The target was an SH3b domain-containing protein from Moraxella pluranimalium, possibly just one domain of it: MLMPSISHARPQCYVDDPTGTPLNVRSTPNGQVIGRLKNGEPLFIIGDAIDSRGRAWLKIIYDTPNGGVEAYIYGEYYSCLDT

The starting binder was an antibody Fv with a heavy chain (HC) and a light chain (LC): VH: EVQLVESGAEVKKPGASVKVSCKASGYTFTNFKIHWVRQAPGQRLEWMGWILGFSPFAKYSQKFQDRVTITRDTSASTAYMELSSLRSEDTAIYYCARERGLEKEKISSTLGGFLAYWGQGTLVTVSS VL: QSALTQPASVSGSPGQSITISCTGTSSDVRRPLGVSWFQQHPGKAPKLMLYDVSERSSGVSSRFSGSKSGNTASLTISGLQAEDEADYYCSSITRDFVRVFGGGTKLTVL

Backbone model:
């Protein structure tokens, strides 16, 4: 997947889980956990998906030591800046 | 400025359905959830459900889940609430609301989920 | 019945302070998910006054403050003014991320 332009690399949305626990990052919707994000970490949202149980997932670019990969977080746990 | 403008008042008979619209402006529509809350005359506020901006996924109050459908049209920046099998006790003002956004200075603190922006309300009257 | 319990009414005179309580279970109030307070004048949509227990919404007077202790959240309005006469609702986010509202409190300024 090609990375977005530099103007699209700046985050407007961030992890916001009201329980305060780290949010799992998964390789596929509801799939294998490949990492975690804390509240306040930026989200680079590139799409969405629905899992087999009808639950919403945000598709993101997730930074790993080997570069950015496509990954998924549960779609309820985000907040964005006001304009 | 953030604005939510709802469709006009409706009069319905028992058994019918109603679909209320909520046109959003002043922000990136797909970034924020839209909630629906109703208030019968002289009664408390009742949360009905919400819809994601990035996805058509909606979550519903257990009370309404069998009769309510919440949708959105991102190209029109509009959310919808449809309530079916109307009864006289469904007579109420129906509000849409958007969650409060983050402030850049407070990103590290969790401040989401609080209903900061409200539509003007849509009166739905159900009578024979 | 995940209802939040509020007194039906409270009253005070101009310049006084009053407190409105909002009592629920520990899952509704004690958890860090926060409590919101709304002011509603007749014929108007609710206005968010406080969020996350004690944070004031933009443009809200410092006369409005919030706290919680145990299963009870409190809204305190100091220096009462005639325009504070309204209905006040508390709200919380439950464990399953739905919203619940209290029954509302009518504030009368005498």

Numbering is sequential along each chain, and residues without HC or LC belong to the target. The site spanned the Asp16 to Thr19 loop, the stretch from Gly75 to Asp82, and a patch around Ala56 and Leu58. All structures and outcomes were computed, with no experimental check. Each step was built on and compared with the baseline, the best design up to then.

## Step 1: HC F57M + HC G112P

HC Phe57, in CDR-H2, lay against Gly54, Arg55 and Ala56, while the backbone of HC Gly112, in CDR-H3, hydrogen-bonded to Asp16. Against the baseline, predicted binding was weaker. The methionine kept only Ala56, and the proline met Pro18 but lost the hydrogen bond. Proline has no backbone NH to donate, though either replacement could have been responsible.

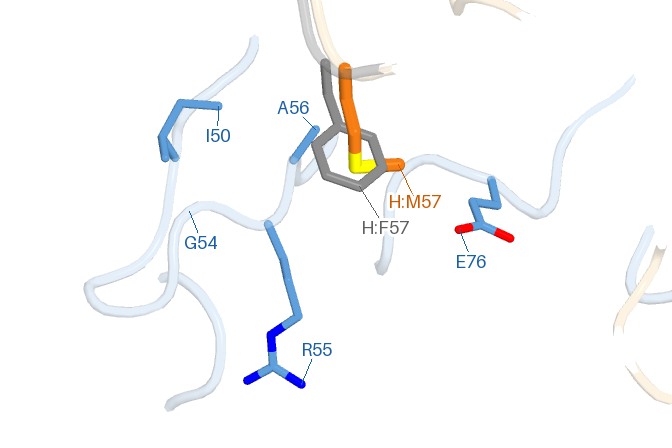
HC F57M is shown near Gly54, Arg55 and Ala56, with the old side chain gray, the new one orange and target residues blue. These views use one predicted model apiece and draw its polar contacts as dashes; some don't hold up in repeat predictions, and the text doesn't count them.

## Step 2: HC G113H

HC Gly113, in CDR-H3, had no lasting target contact. The resulting Fv was predicted to bind more tightly and became the baseline. The histidine hydrogen-bonded to the Asp16 backbone and rested against Asp16 and Pro18. Its polar ring probably helped by supplying both a bond and a contact surface where glycine offered neither.

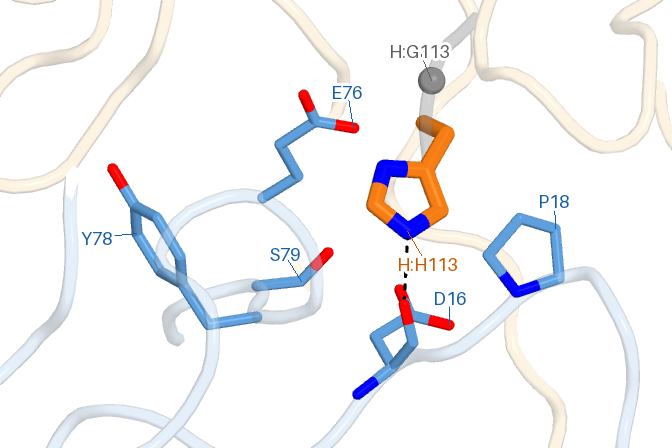
HC G113H is shown with Asp16 and Pro18.

## Step 3: HC N31M + HC G112Y

HC Asn31, in CDR-H1, touched Cys80, and HC Gly112 bonded to Asp16. The prediction marked this pair as a worse binder. Yet both contacts survived, while the methionine added Gln12 and the tyrosine Pro18. The contacts do not explain the loss; one possibility is that the loop needed glycine's flexibility.

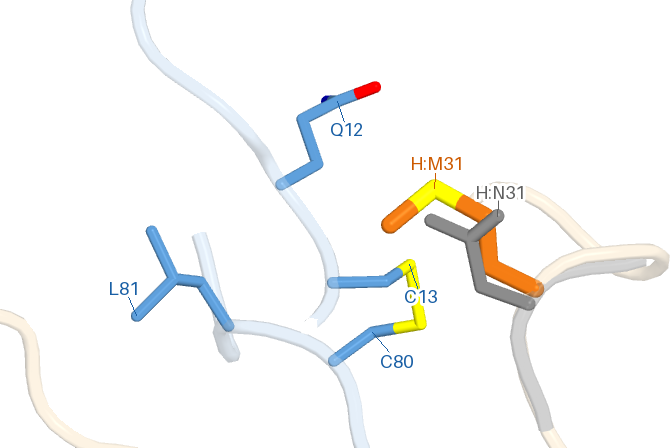
HC N31M is shown with Gln12 and Cys80.

## Step 4: HC F57Y + LC F97N

HC Phe57 covered Gly54 through Ala56, and LC Phe97, in CDR-L3, touched Pro18, Glu76 and Tyr77. In this variant, modelled binding was stronger, and both replacements were carried forward. The tyrosine retained Arg55 and Ala56. The asparagine gave up Pro18, stayed against Tyr77 and hydrogen-bonded to Glu76. An amide plausibly suited that carboxylate better than a nonpolar ring, but neither replacement was tested alone.

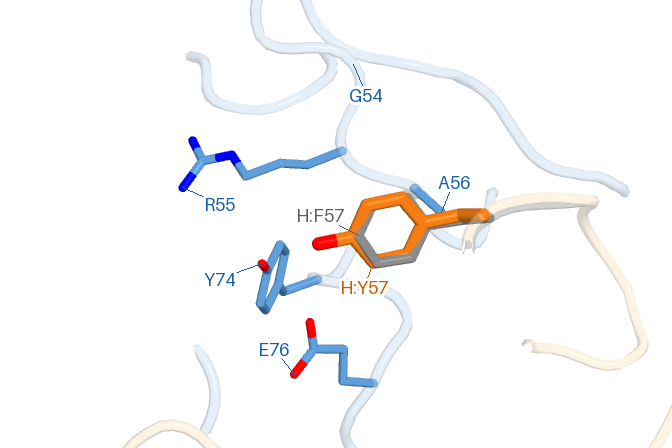
HC F57Y is shown with Gly54, Arg55 and Ala56.

## Step 5: HC G26V + HC L111P

HC Gly26, in CDR-H1, grazed Thr83, and HC Leu111, in CDR-H3, grazed Asp16. The pair did essentially nothing to predicted binding and was not kept. The valine made no regular contact and the proline remained marginal. HC His113 lost its backbone bond to Asp16 while HC Lys33 gained one to the Tyr78 backbone, perhaps an even trade.

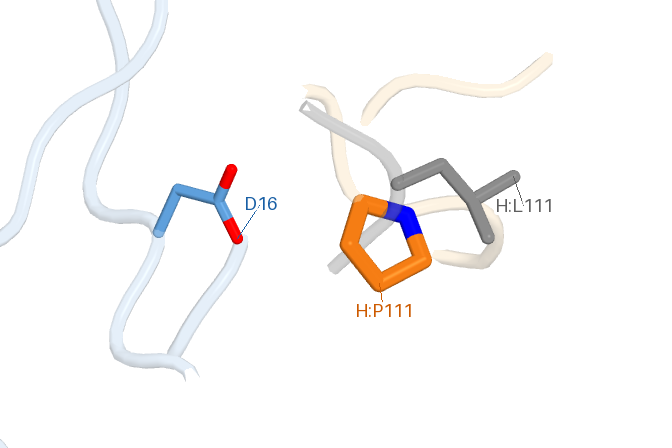
HC L111P is shown with Asp16.

## Step 6: HC W50N

HC Trp50, in CDR-H2, leaned against Glu76. With asparagine there, affinity was expected to hold steady, and the baseline stayed. The smaller side chain lost touch with the target, while HC Lys33 picked up Tyr78. The tryptophan contact was apparently dispensable, or its neighbors compensated.

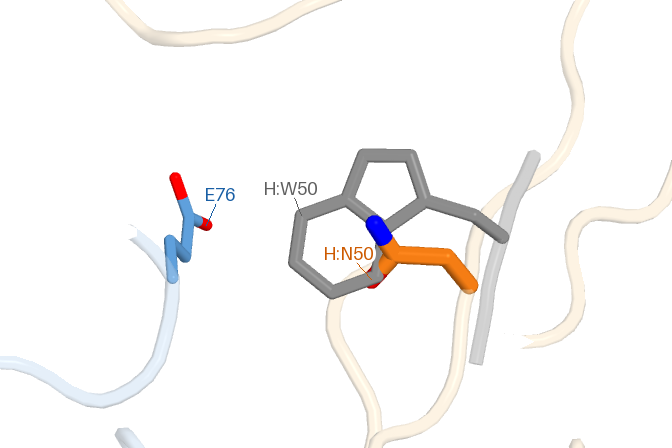
HC W50N is shown with Glu76.

## Step 7: HC G112K + LC D96F

HC Gly112 held its backbone bond to Asp16, and LC Asp96, in CDR-L3, skimmed Glu76. Relative to the baseline, computed binding was far weaker. The lysine only brushed Asp16, the phenylalanine found no partner, and HC His113 stopped resting against Asp16 and Pro18. Every variant that replaced HC Gly112 had fared worse, suggesting poor tolerance for a side chain there, although each carried a second replacement.

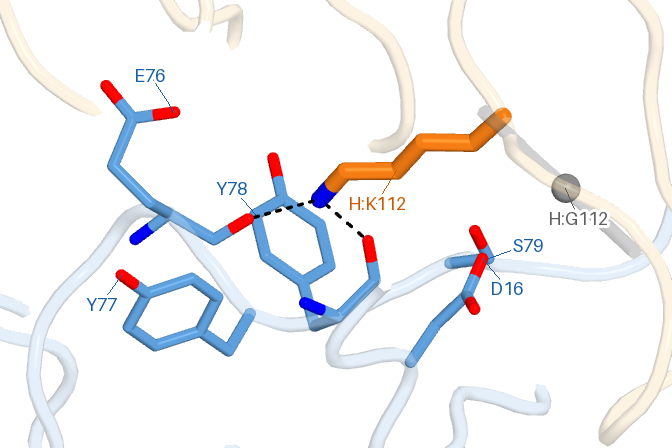
HC G112K is shown with Asp16, Glu76 and Tyr77.

## Step 8: HC L52F + LC P32I

HC Leu52, in CDR-H2, lightly touched Ala56, Gly75 and Tyr78; LC Pro32, in CDR-L1, had no stable contact. The resulting binder was predicted to be about as tight as the baseline, which stood. The phenylalanine settled against all of these and Glu76, while the isoleucine stayed unengaged. HC Phe54 lost Gly75, so the ring may partly have taken over its neighbor's contact.

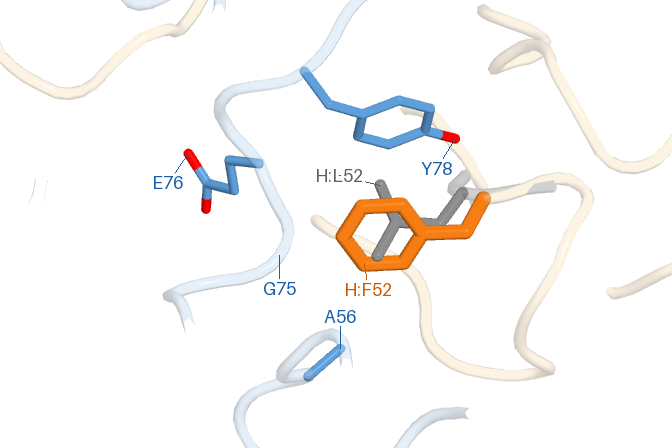
HC L52F is shown with Ala56, Gly75, Glu76 and Tyr78.

## Step 9: HC G101F + HC Y117G

In CDR-H3, HC Gly101 sat at the fringe of Cys80 and Asp82, and HC Tyr117 hydrogen-bonded to Asp82. The pair was modelled as a much worse binder. The phenylalanine pressed against Asp82, and the new glycine made no contact. Trading a carboxylate's hydrogen-bond partner for a nonpolar neighbor was probably costly, though the two effects could not be separated.

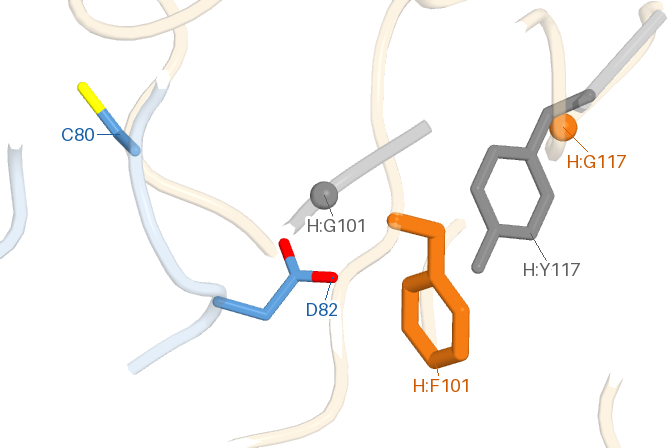
HC G101F + HC Y117G is shown with Cys80 and Asp82.

## Step 10: HC G26D

HC Gly26 made only glancing contact with Thr83. In this variant, predicted binding was about as strong as before, and the baseline was retained. Like the earlier valine, the aspartate did not engage the target, suggesting that this position was too peripheral to matter.

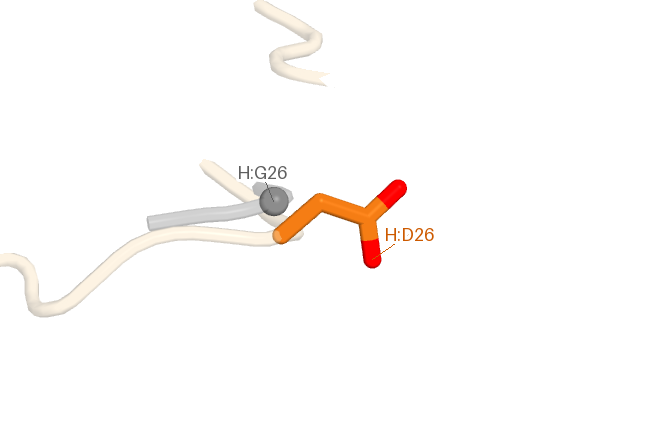
HC G26D is shown with no target residue close enough to draw.

## Step 11: HC L52W + HC T110H

HC Leu52 skimmed Ala56, Gly75 and Tyr78, while HC Thr110, in CDR-H3, lay against Asp16 and Asn39. Together the replacements reduced predicted binding. The tryptophan reached Ala56, Trp57, Leu58 and Gly75, hydrogen-bonding to the Gly75 backbone, whereas the histidine kept only Asn39. Losing Asp16, or strain from the larger side chains, may have outweighed the added contact.

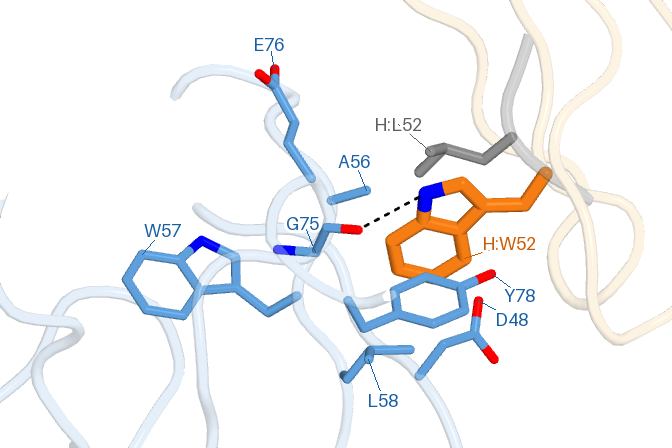
HC L52W is shown with Ala56, Trp57, Leu58 and Gly75.

## Step 12: HC F32Y + HC I107T

HC Phe32, in CDR-H1, rested on Cys80, and HC Ile107, in CDR-H3, on Tyr14 and Leu81. With both replaced, affinity was expected to fall. The tyrosine exchanged Cys80 for a hydrogen bond to the Leu81 backbone, and the threonine kept only Tyr14. Each gave up a nonpolar contact, which the new bond perhaps could not repay.

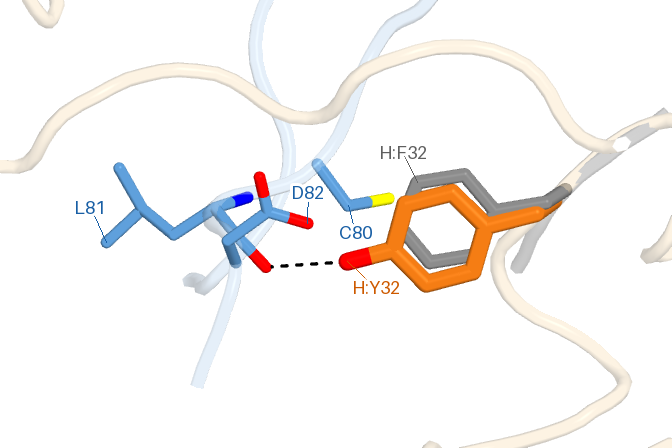
HC F32Y is shown with Cys80, Leu81 and Asp82.

## Step 13: HC K104R + HC L111G

In CDR-H3, HC Lys104 brushed Leu81 and HC Leu111 brushed Asp16. Compared with the baseline, predicted binding was stronger, and both replacements were adopted. The arginine lay against Leu81 and Arg10, despite sharing the latter's charge, while the glycine remained marginal. The broad guanidinium group may have added useful surface, or the glycine may have relaxed the loop.

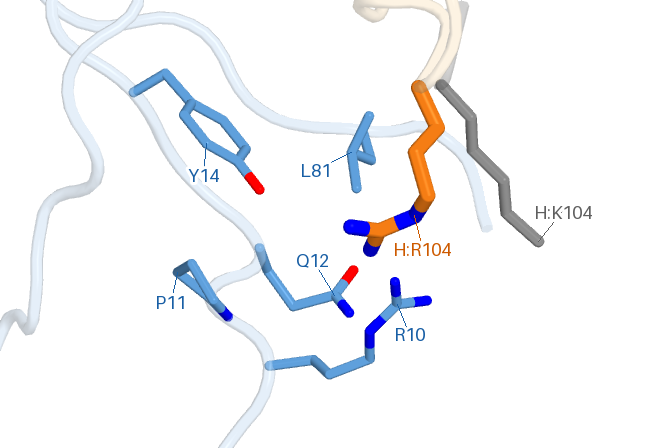
HC K104R is shown with Arg10 and Leu81.

## Step 14: HC E103T + HC T110S

In CDR-H3, HC Glu103 just reached Leu81, and HC Thr110 now only skimmed Asp16, Asp17 and Asn39. This Fv was predicted to bind about as tightly as the baseline and was set aside. The threonine still grazed Leu81 and the serine Asp16, so probably little was at stake at either position.

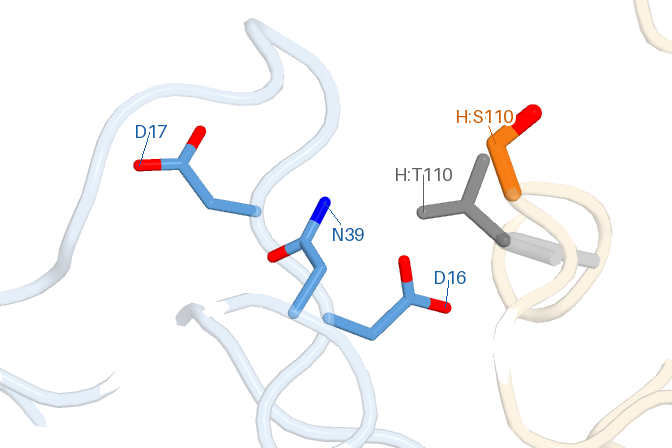
HC T110S is shown with Asp16, Asp17 and Asn39.

## Step 15: HC G53T + HC T110S

HC Gly53, in CDR-H2, grazed Tyr78, and HC Thr110 had the same faint contacts. The prediction read as a neutral change, leaving the baseline in place. The new threonine made no lasting contact, but this time the serine hydrogen-bonded to Asp16. Since that bond appeared in only one of the serine variants, it was probably fragile.

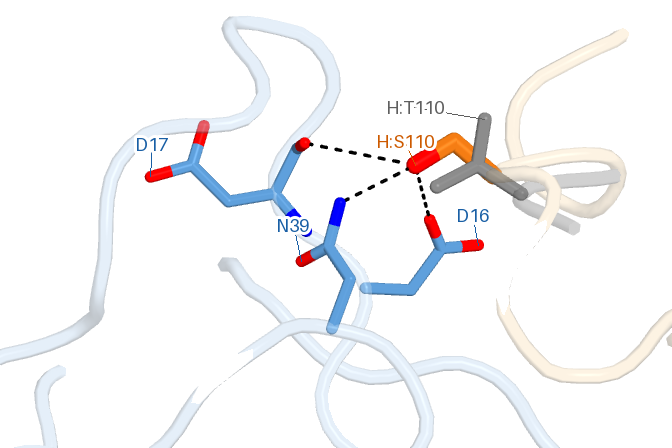
HC T110S is shown beside Asp16, Asp17 and Asn39.

## Step 16: HC R98N

HC Arg98, at the base of CDR-H3, formed a salt bridge with Asp82. In this variant, predicted binding was far weaker, and the Fv could not be placed reliably on the target. Short, neutral asparagine cannot make that bridge, so the arginine probably anchored the interface, and may also have supported the loop.

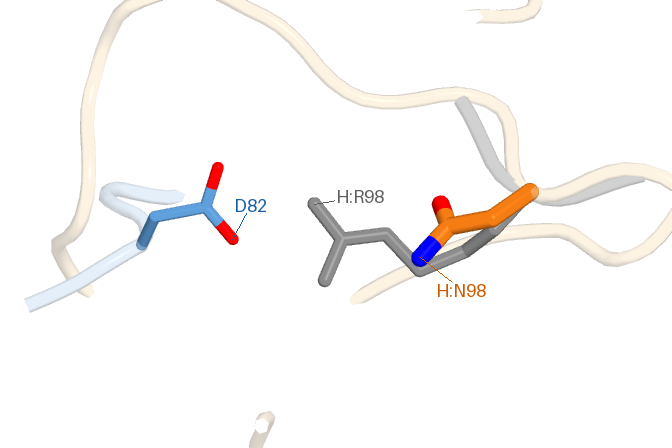
HC R98N is shown near Asp82, with the variant laid onto the earlier design's pose.

## The resulting design

The best design came from step 13 and carried HC F57Y + HC K104R + HC L111G + HC G113H + LC F97N: VH: EVQLVESGAEVKKPGASVKVSCKASGYTFTNFKIHWVRQAPGQRLEWMGWILGFSPYAKYSQKFQDRVTITRDTSASTAYMELSSLRSEDTAIYYCARERGLEREKISSTGGHFLAYWGQGTLVTVSS VL: QSALTQPASVSGSPGQSITISCTGTSSDVRRPLGVSWFQQHPGKAPKLMLYDVSERSSGVSSRFSGSKSGNTASLTISGLQAEDEADYYCSSITRDNVRVFGGGTKLTVL

It was predicted to bind far better than the starting Fv, with a confidently modelled interface.

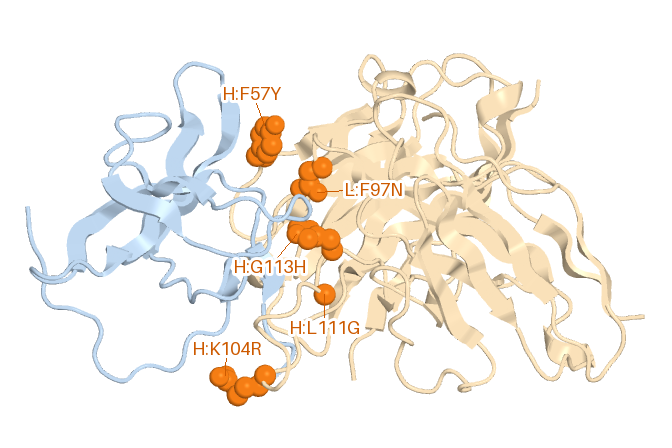
The whole complex is shown with the target pale blue, the binder pale orange and side chains that differ from the start as orange spheres.

## What this target wants

The predictions favored polar partners for the target's acidic residues. Asp82 was held by the charge of HC Arg98 and a hydrogen bond from HC Tyr117. The Asp16 loop was best served by glycine at HC 112 and histidine at HC 113, the only isolated improvement. Glu76 was met by HC Lys33 and HC Lys59, though these were never varied.

Between those anchors, the favored design placed nonpolar HC Phe32, HC Leu102 and HC Ile107 over Tyr14, Cys80 and Leu81, and aromatic HC Phe54 and HC Tyr57 on the patch around Ala56 and Leu58. HC Tyr57 with LC Asn97, and HC Arg104 with HC Gly111, were supported only as pairs.

The predictions argued against removing Asp82's partners and, less certainly, against replacing HC Gly112 or making the nonpolar contacts more polar. HC positions 26 and 50 tolerated change without benefit, and extra bulk at HC 52 added contacts with no predicted gain.